The target was a bacterial protein annotated as part of a plasmid stabilization system.

Target sequence: MKLLVDPEALVEARNAAFYEDSQPGLGKAFLASVEVATEEIVRHPLMWRRIKGRFRRYLIPRFPYGLIYAIHENTIYVAAVMHLKRKPGYWIARTRRSLS

The site lay along helices spanning roughly Pro7 to Arg43 of the target, together with its N-terminal strand. It mixed hydrophobic side chains, such as Leu10, Phe18 and Leu31, with charged ones, such as Arg14, Asp21 and Glu39. The starting design, a 70-residue helical minibinder, lay against it mainly through its first helix.

Starting binder: SMEETLRRAKLLWPLVYLASQLMRKIKEGKGDREEVEAMLKEVEEAIIYGNNYSKEEVKELIKRAEEVLQ

The two are predicted to dock like this:
Amino acid sequence: MKLLVDPEALVEARNAAFYEDSQPGLGKAFLASVEVATEEIVRHPLMWRRIKGRFRRYLIPRFPYGLIYAIHENTIYVAAVMHLKRKPGYWIARTRRSLS
Amino acid sequence: SMEETLRRAKLLWPLVYLASQLMRKIKEGKGDREEVEAMLKEVEEAIIYGNNYSKEEVKELIKRAEEVLQ
């Protein structure tokens, strides 16, 4: 399967790492956990249950974020790196731009 | 292939972290601003258009970004 990460999800991940690095080392640790999460999703794309429509959520251990992803044809699409206090669903518009 | 997808994923997130560090250096007003901003743009392009980059090109970009961050 191919992996596609939405440009806005990449910005979210960068901003999250910037914010977490206010405590030394936590931005790096956060992105290391995102890397592991991405690998697990690539290896086991159906393992995490749907939370909204076709979208699934991988909760990042020890950080208040989730990777929001969907499977479309032969592509794993990461729509968001979402802070868990945000309202679910804001990424749906991104999907139409990235998967069409 | 799965192996190629995993290799590209391993290169992506270190670039995202370097972008966050370059952004912090700009915000703090440290280093040569033009050099740091140019490096951030290169790193951001590699993040977005990563499929256009070889593994070797990404590794060299990481090394150059780390030198700018010193």

All structures and outcomes here were computed predictions, not laboratory measurements. Each mutant carried substitutions in the binder and was compared with the running best, initially the starting design.

The first mutant combined L6N, A9R and V16A. Leu6 had rested on target Glu39 and Val42, Ala9 had grazed the site, and Val16 had sat against target Ala13, Arg14 and Leu31. Predicted affinity fell. Asn6 and Arg9 met the target's N-terminal strand, while Ala16 reached only target Arg14. The binder had shifted, and new backbone hydrogen bonds from Asn6 apparently did not repay the lost hydrophobic contact.

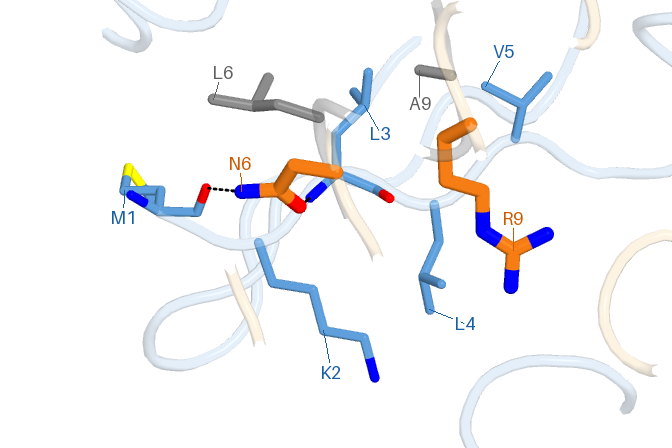
L6N and A9R by target Met1 to Val5, with the old binder overlaid on the new pose, old side chains gray, new ones orange and target residues blue. Only one of the repeated predictions is pictured each time, with dashes for its possible hydrogen bonds; some don't hold up in repeat predictions, and the text doesn't count them.

Next came Y17L, A19P and E44D. Tyr17 had hydrogen-bonded to target Asp21 and lain against Gly27, Lys28 and Leu31, while Ala19 touched target Arg14 and Glu44 formed a salt bridge with it. The mutant was predicted to bind far more weakly. Leu17 lost Asp21, though both other positions still reached Arg14. Proline lacks the amide hydrogen needed mid-helix, so Pro19 may have done much of the harm.

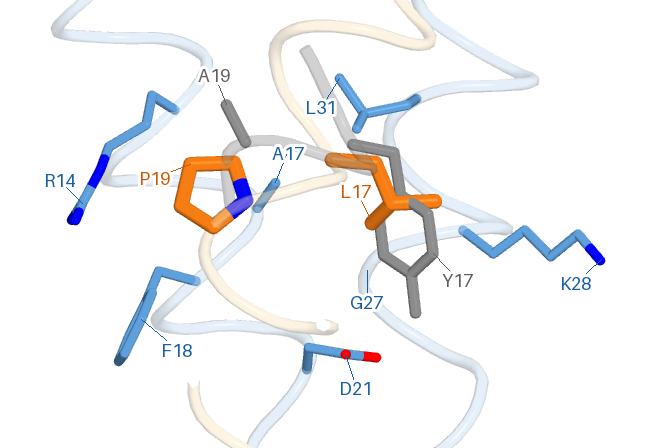
Y17L and A19P near target Arg14, Asp21 and Leu31.

L6S and Y17F replaced the leucine on target Glu39 and Val42 and the tyrosine bonded to target Asp21. The modelled interaction got much weaker. Ser6 traded its packing for a hydrogen bond to the target's Leu3 backbone, and Phe17, lacking the hydroxyl, kept its other neighbours but lost Asp21. Either loss could have been responsible.

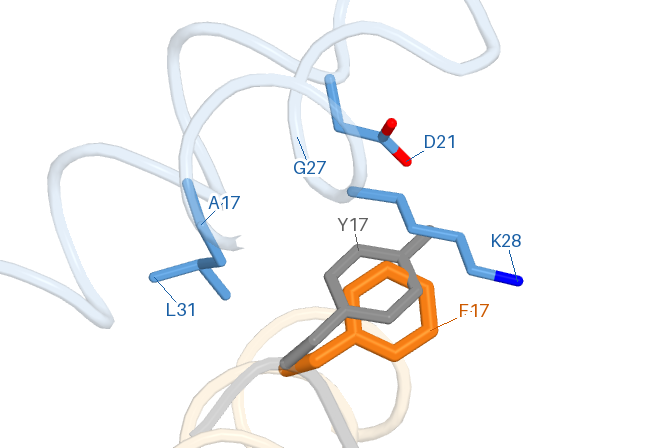
Y17F with target Asp21, Gly27, Lys28 and Leu31.

I47A, N52E and V58I altered an isoleucine touching target Leu10 and two residues without lasting target contact. The combination was predicted to be tolerated, with no clear gain, and was not kept. Ala47 only brushed Leu10, suggesting that this contact was dispensable.

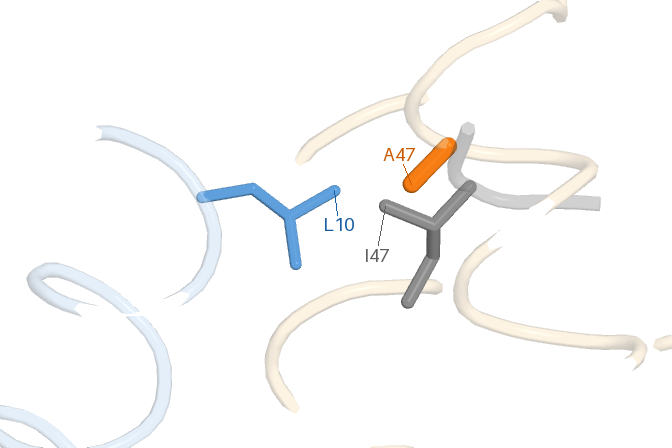
I47A beside target Leu10.

In the mutant with L12M and R24A, the old leucine had touched target Leu10, and the arginine had lain on target Phe18 and hydrogen-bonded to its backbone. Predicted affinity was lower. Met12 kept Leu10 and added target Val5, whereas Ala24 still touched Phe18 but could not supply the hydrogen bond, plausibly the more costly change.

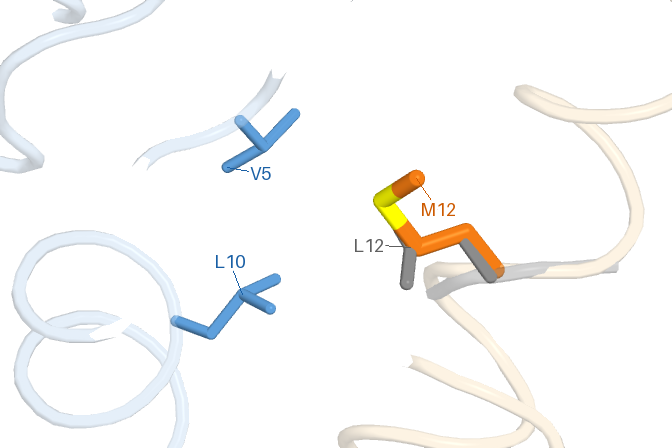
L12M with target Val5 and Leu10.

V16R, M23G and E44D all involved neighbours of target Arg14: Val16 beside it, Met23 across it and target Phe18, and Glu44 paired with its charge. The set was predicted to be severely damaging, and the binder could not be placed reliably. A long cation beside Arg14 and a helix-loosening glycine were both possible causes.

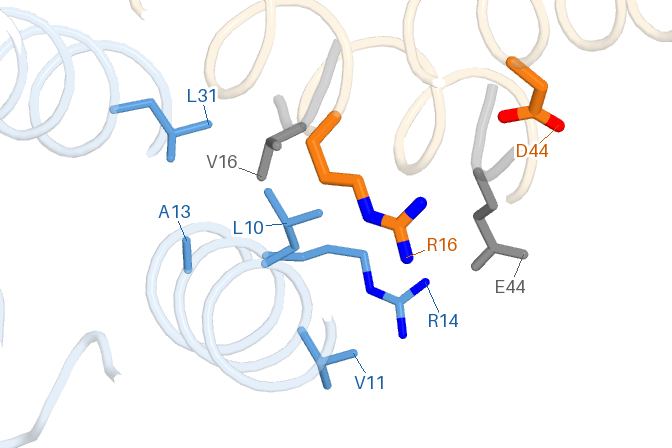
V16R and E44D near target Leu10, Arg14 and Leu31.

Another mutant carried L6S, A9L and Y17Q. Leu6 had covered target Glu39 and Val42, Ala9 had hardly reached the target, and Tyr17 had spanned target Asp21 to Leu31. Predicted affinity fell sharply. Ser6 held no lasting contact, and Gln17 kept only target Lys28 and Leu31. Leu9 gained target Val5 and Thr38, seemingly too little to compensate.

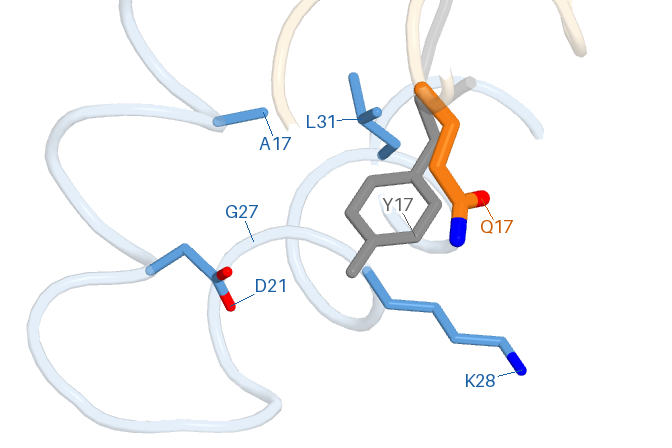
Y17Q with target Asp21, Gly27, Lys28 and Leu31.

A19S and M23Q put polar groups where Ala19 had touched target Arg14 and Met23 had touched Arg14 and Phe18. Predicted affinity was essentially unchanged, and the running best stood. Both positions largely let go of Arg14, but Gln23 stayed on Phe18, so this edge seemed to accept polar side chains.

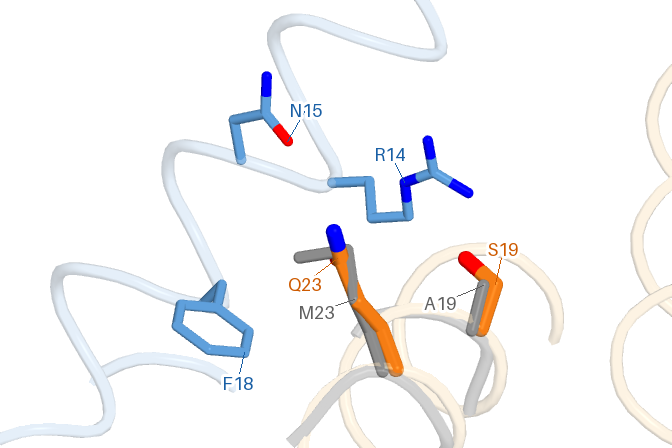
M23Q and A19S by target Arg14, Asn15 and Phe18.

K10V and L12Q replaced a lysine salt-bridged to target Glu39 and the leucine against target Leu10. The modelled interaction weakened greatly. Val10 touched target Glu35 but offered it no charge, Gln12 scarcely reached Leu10, and binder Tyr17 lost target Asp21. Giving up a charge pair and a hydrophobic contact together probably explained the drop.

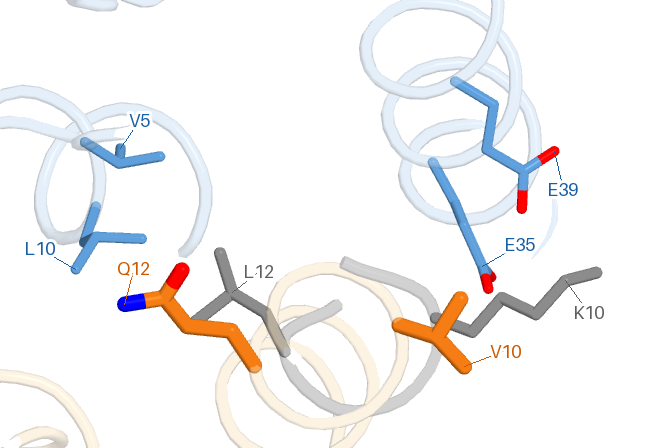
K10V and L12Q with target Val5, Leu10, Glu35 and Glu39.

Q21R and G50V changed two residues with no persistent target contact. Predicted affinity rose, and this mutant became the running best. Neither new side chain engaged the target, although binder Ser20 gained a hydrogen bond to the target's Phe18 backbone. Replacing a helical glycine may have steadied the binder, but the contacts did not establish a cause.

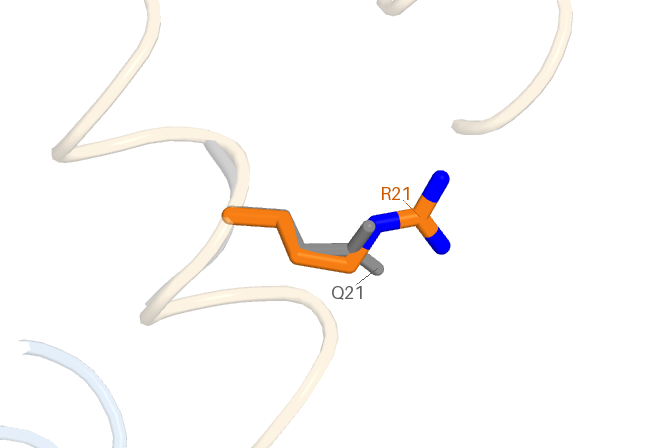
Q21R, with no target residue close enough to draw.

On that background came M23F and R24K. Met23 had touched target Arg14 and Phe18, and Arg24 had touched target Phe18 and Asp21, hydrogen-bonding to the Phe18 backbone. The mutant was predicted to bind more weakly. Phe23 kept both neighbours, but Lys24 lost Asp21 and the hydrogen bond. Together with the earlier R24A mutant, this suggested that arginine's guanidinium group mattered beyond its charge.

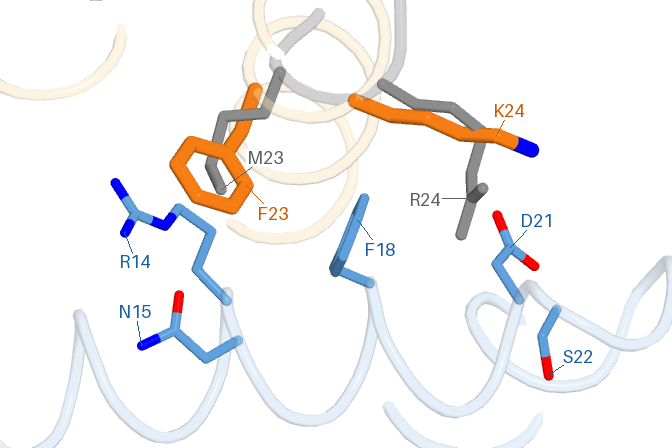
M23F and R24K near target Arg14, Phe18 and Asp21.

I47A returned alongside Y53L and E60A. Of the old residues, only Ile47 had a steady target partner, Leu10. The combination was predicted to be advantageous and was carried forward as the running best. Ala47 barely reached Leu10, but binder Ile48 now met target Pro7, Leu12 added target Val5, and Lys10 gained a salt bridge to target Glu35. The binder may have settled more snugly, though no single substitution could be credited, and I47A had brought no gain in its earlier company.

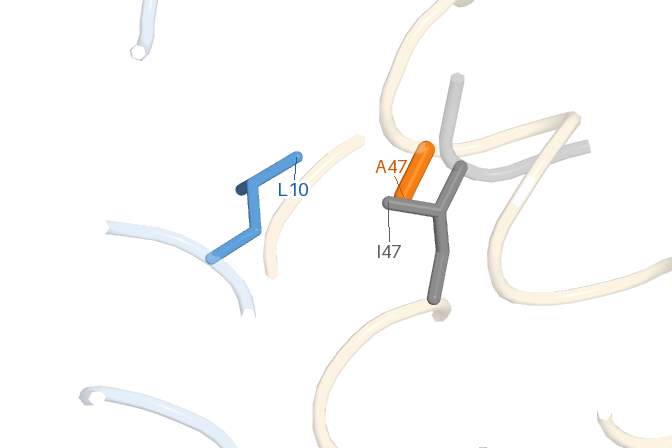
I47A next to target Leu10.

V16T, Y17P and R24K followed. Val16 and Tyr17 had shared target Leu31 among their contacts, and Arg24 had bonded to the target's Phe18 backbone. Predicted affinity was far lower, and no dependable binding arrangement emerged. Proline probably disrupted the main binding helix as well as removing the tyrosine ring, with the other substitutions perhaps adding to the cost.

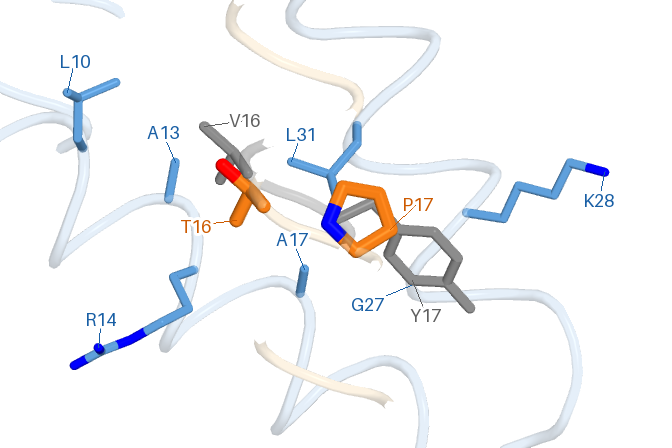
V16T and Y17P near target Ala13, Arg14, Lys28 and Leu31.

K25M and A38K affected positions without sustained target contact. The modelled interaction stayed about as strong, so the pair was left behind. Both new side chains also remained clear of the target, which fitted the lack of effect.

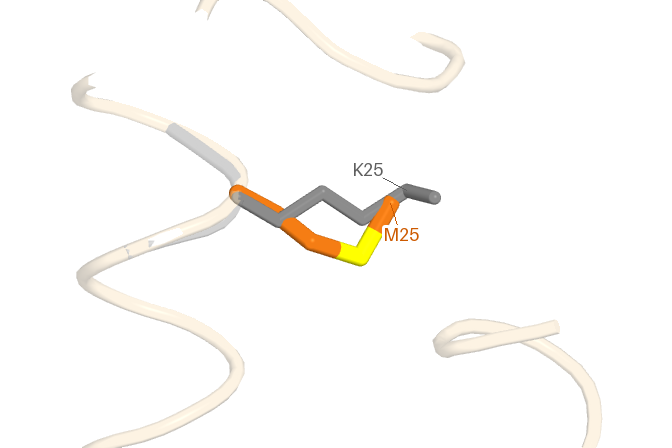
K25M, with no target residue near enough to show.

With L40K and N52E, neither old residue had regularly touched the target. Predicted affinity held roughly level, and the running best was retained. Glu52 made no lasting contact, while Lys40 brought a positive charge near target Arg14. Any repulsion appeared small, perhaps because a flexible lysine can turn toward solvent.

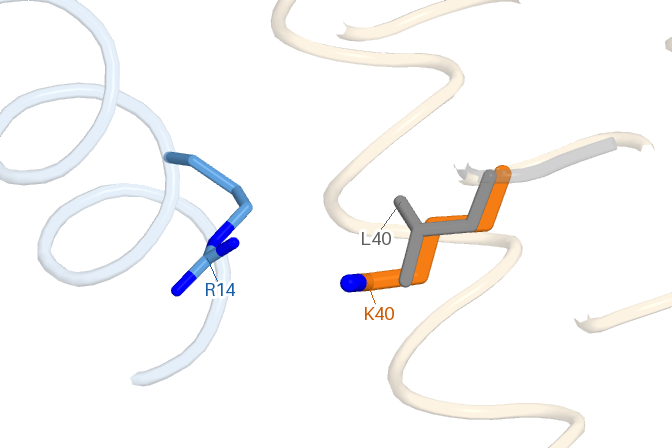
L40K near target Arg14.

P14Y, A38K and M39R replaced a proline that grazed target Glu35 and two residues off the interface. They were predicted to be tolerated, without improvement, and were not adopted. None of the new side chains held on to the target. Binder Tyr17 lost target Asp21 and Gly27, a hint that its hydrogen bond was not always essential.

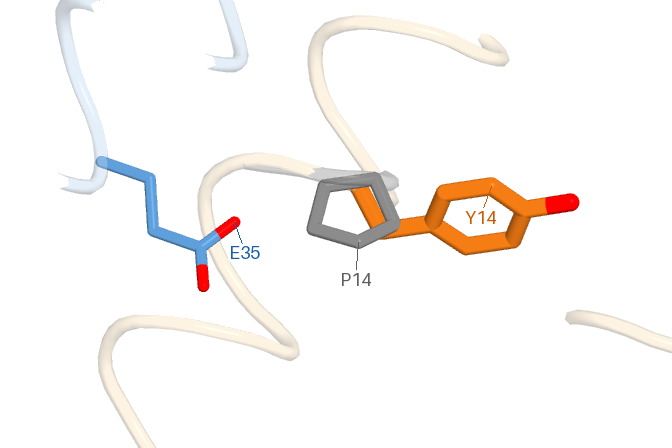
P14Y beside target Glu35.

L6H, V16Y and E44Q changed the leucine on target Glu39 and Val42, the valine among target Ala13, Arg14 and Leu31, and the glutamate paired with Arg14. Predicted affinity fell steeply, and the binder's position was too uncertain to assign contacts. Tyrosine may have been too bulky for the valine's space, and glutamine could not form the salt bridge.

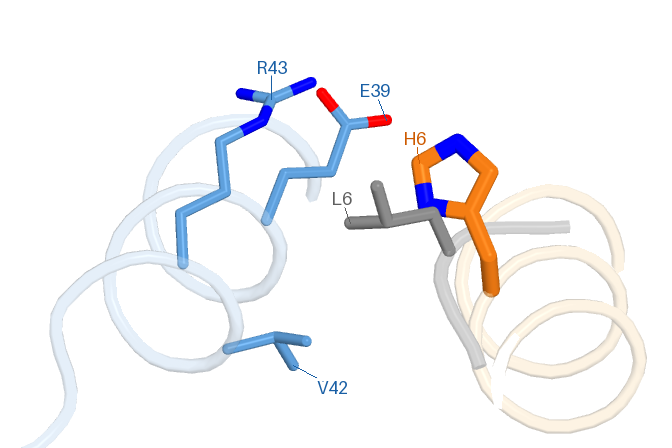
L6H with target Glu39, Val42 and Arg43.

The best design overall carried Q21R, I47A, G50V, Y53L and E60A. It was predicted to bind more tightly than the start, with a confidently modelled interface.

Final binder: SMEETLRRAKLLWPLVYLASRLMRKIKEGKGDREEVEAMLKEVEEAAIYVNNLSKEEVKALIKRAEEVLQ

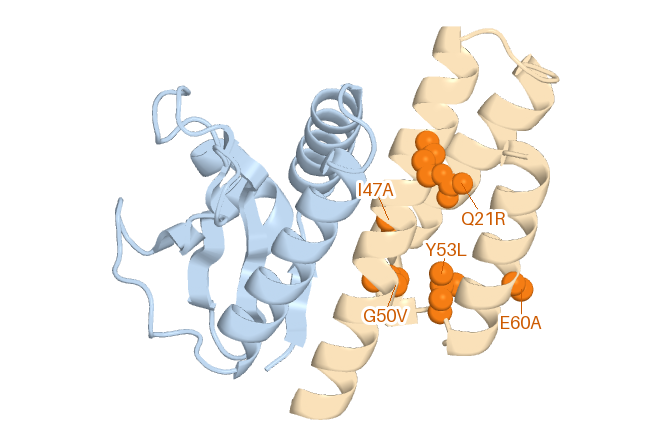
The final complex, with the target pale blue, the binder pale orange and side chains that differ from the start as orange spheres.

The predictions favored a continuous first helix with hydrophobic side chains along the site: Leu6 on target Glu39 and Val42, Leu12 on target Val5 and Leu10, a compact Val16 among target Ala13, Arg14 and Leu31, and Tyr17 reaching from target Leu31 to Asp21. Binder Trp13, never substituted, lay against target Val5, Leu10, Val34 and Glu35 and hydrogen-bonded to Thr38. Around this core, the favored designs kept Lys10 for target Glu35 and Glu39, Glu44 for target Arg14, and Arg24 for the target's Phe18 backbone.

The predictions argued against polar replacements at binder positions 6 and 12, a much larger or smaller residue at 16, loss of Tyr17 or Arg24, and new prolines or glycines in the binding helix. Because substitutions always came in groups, these preferences remained inferences. Positions 19, 23 and 47 allowed some variation, and both predicted gains came from leaving the core intact while changing residues at or beyond the edge of the interface.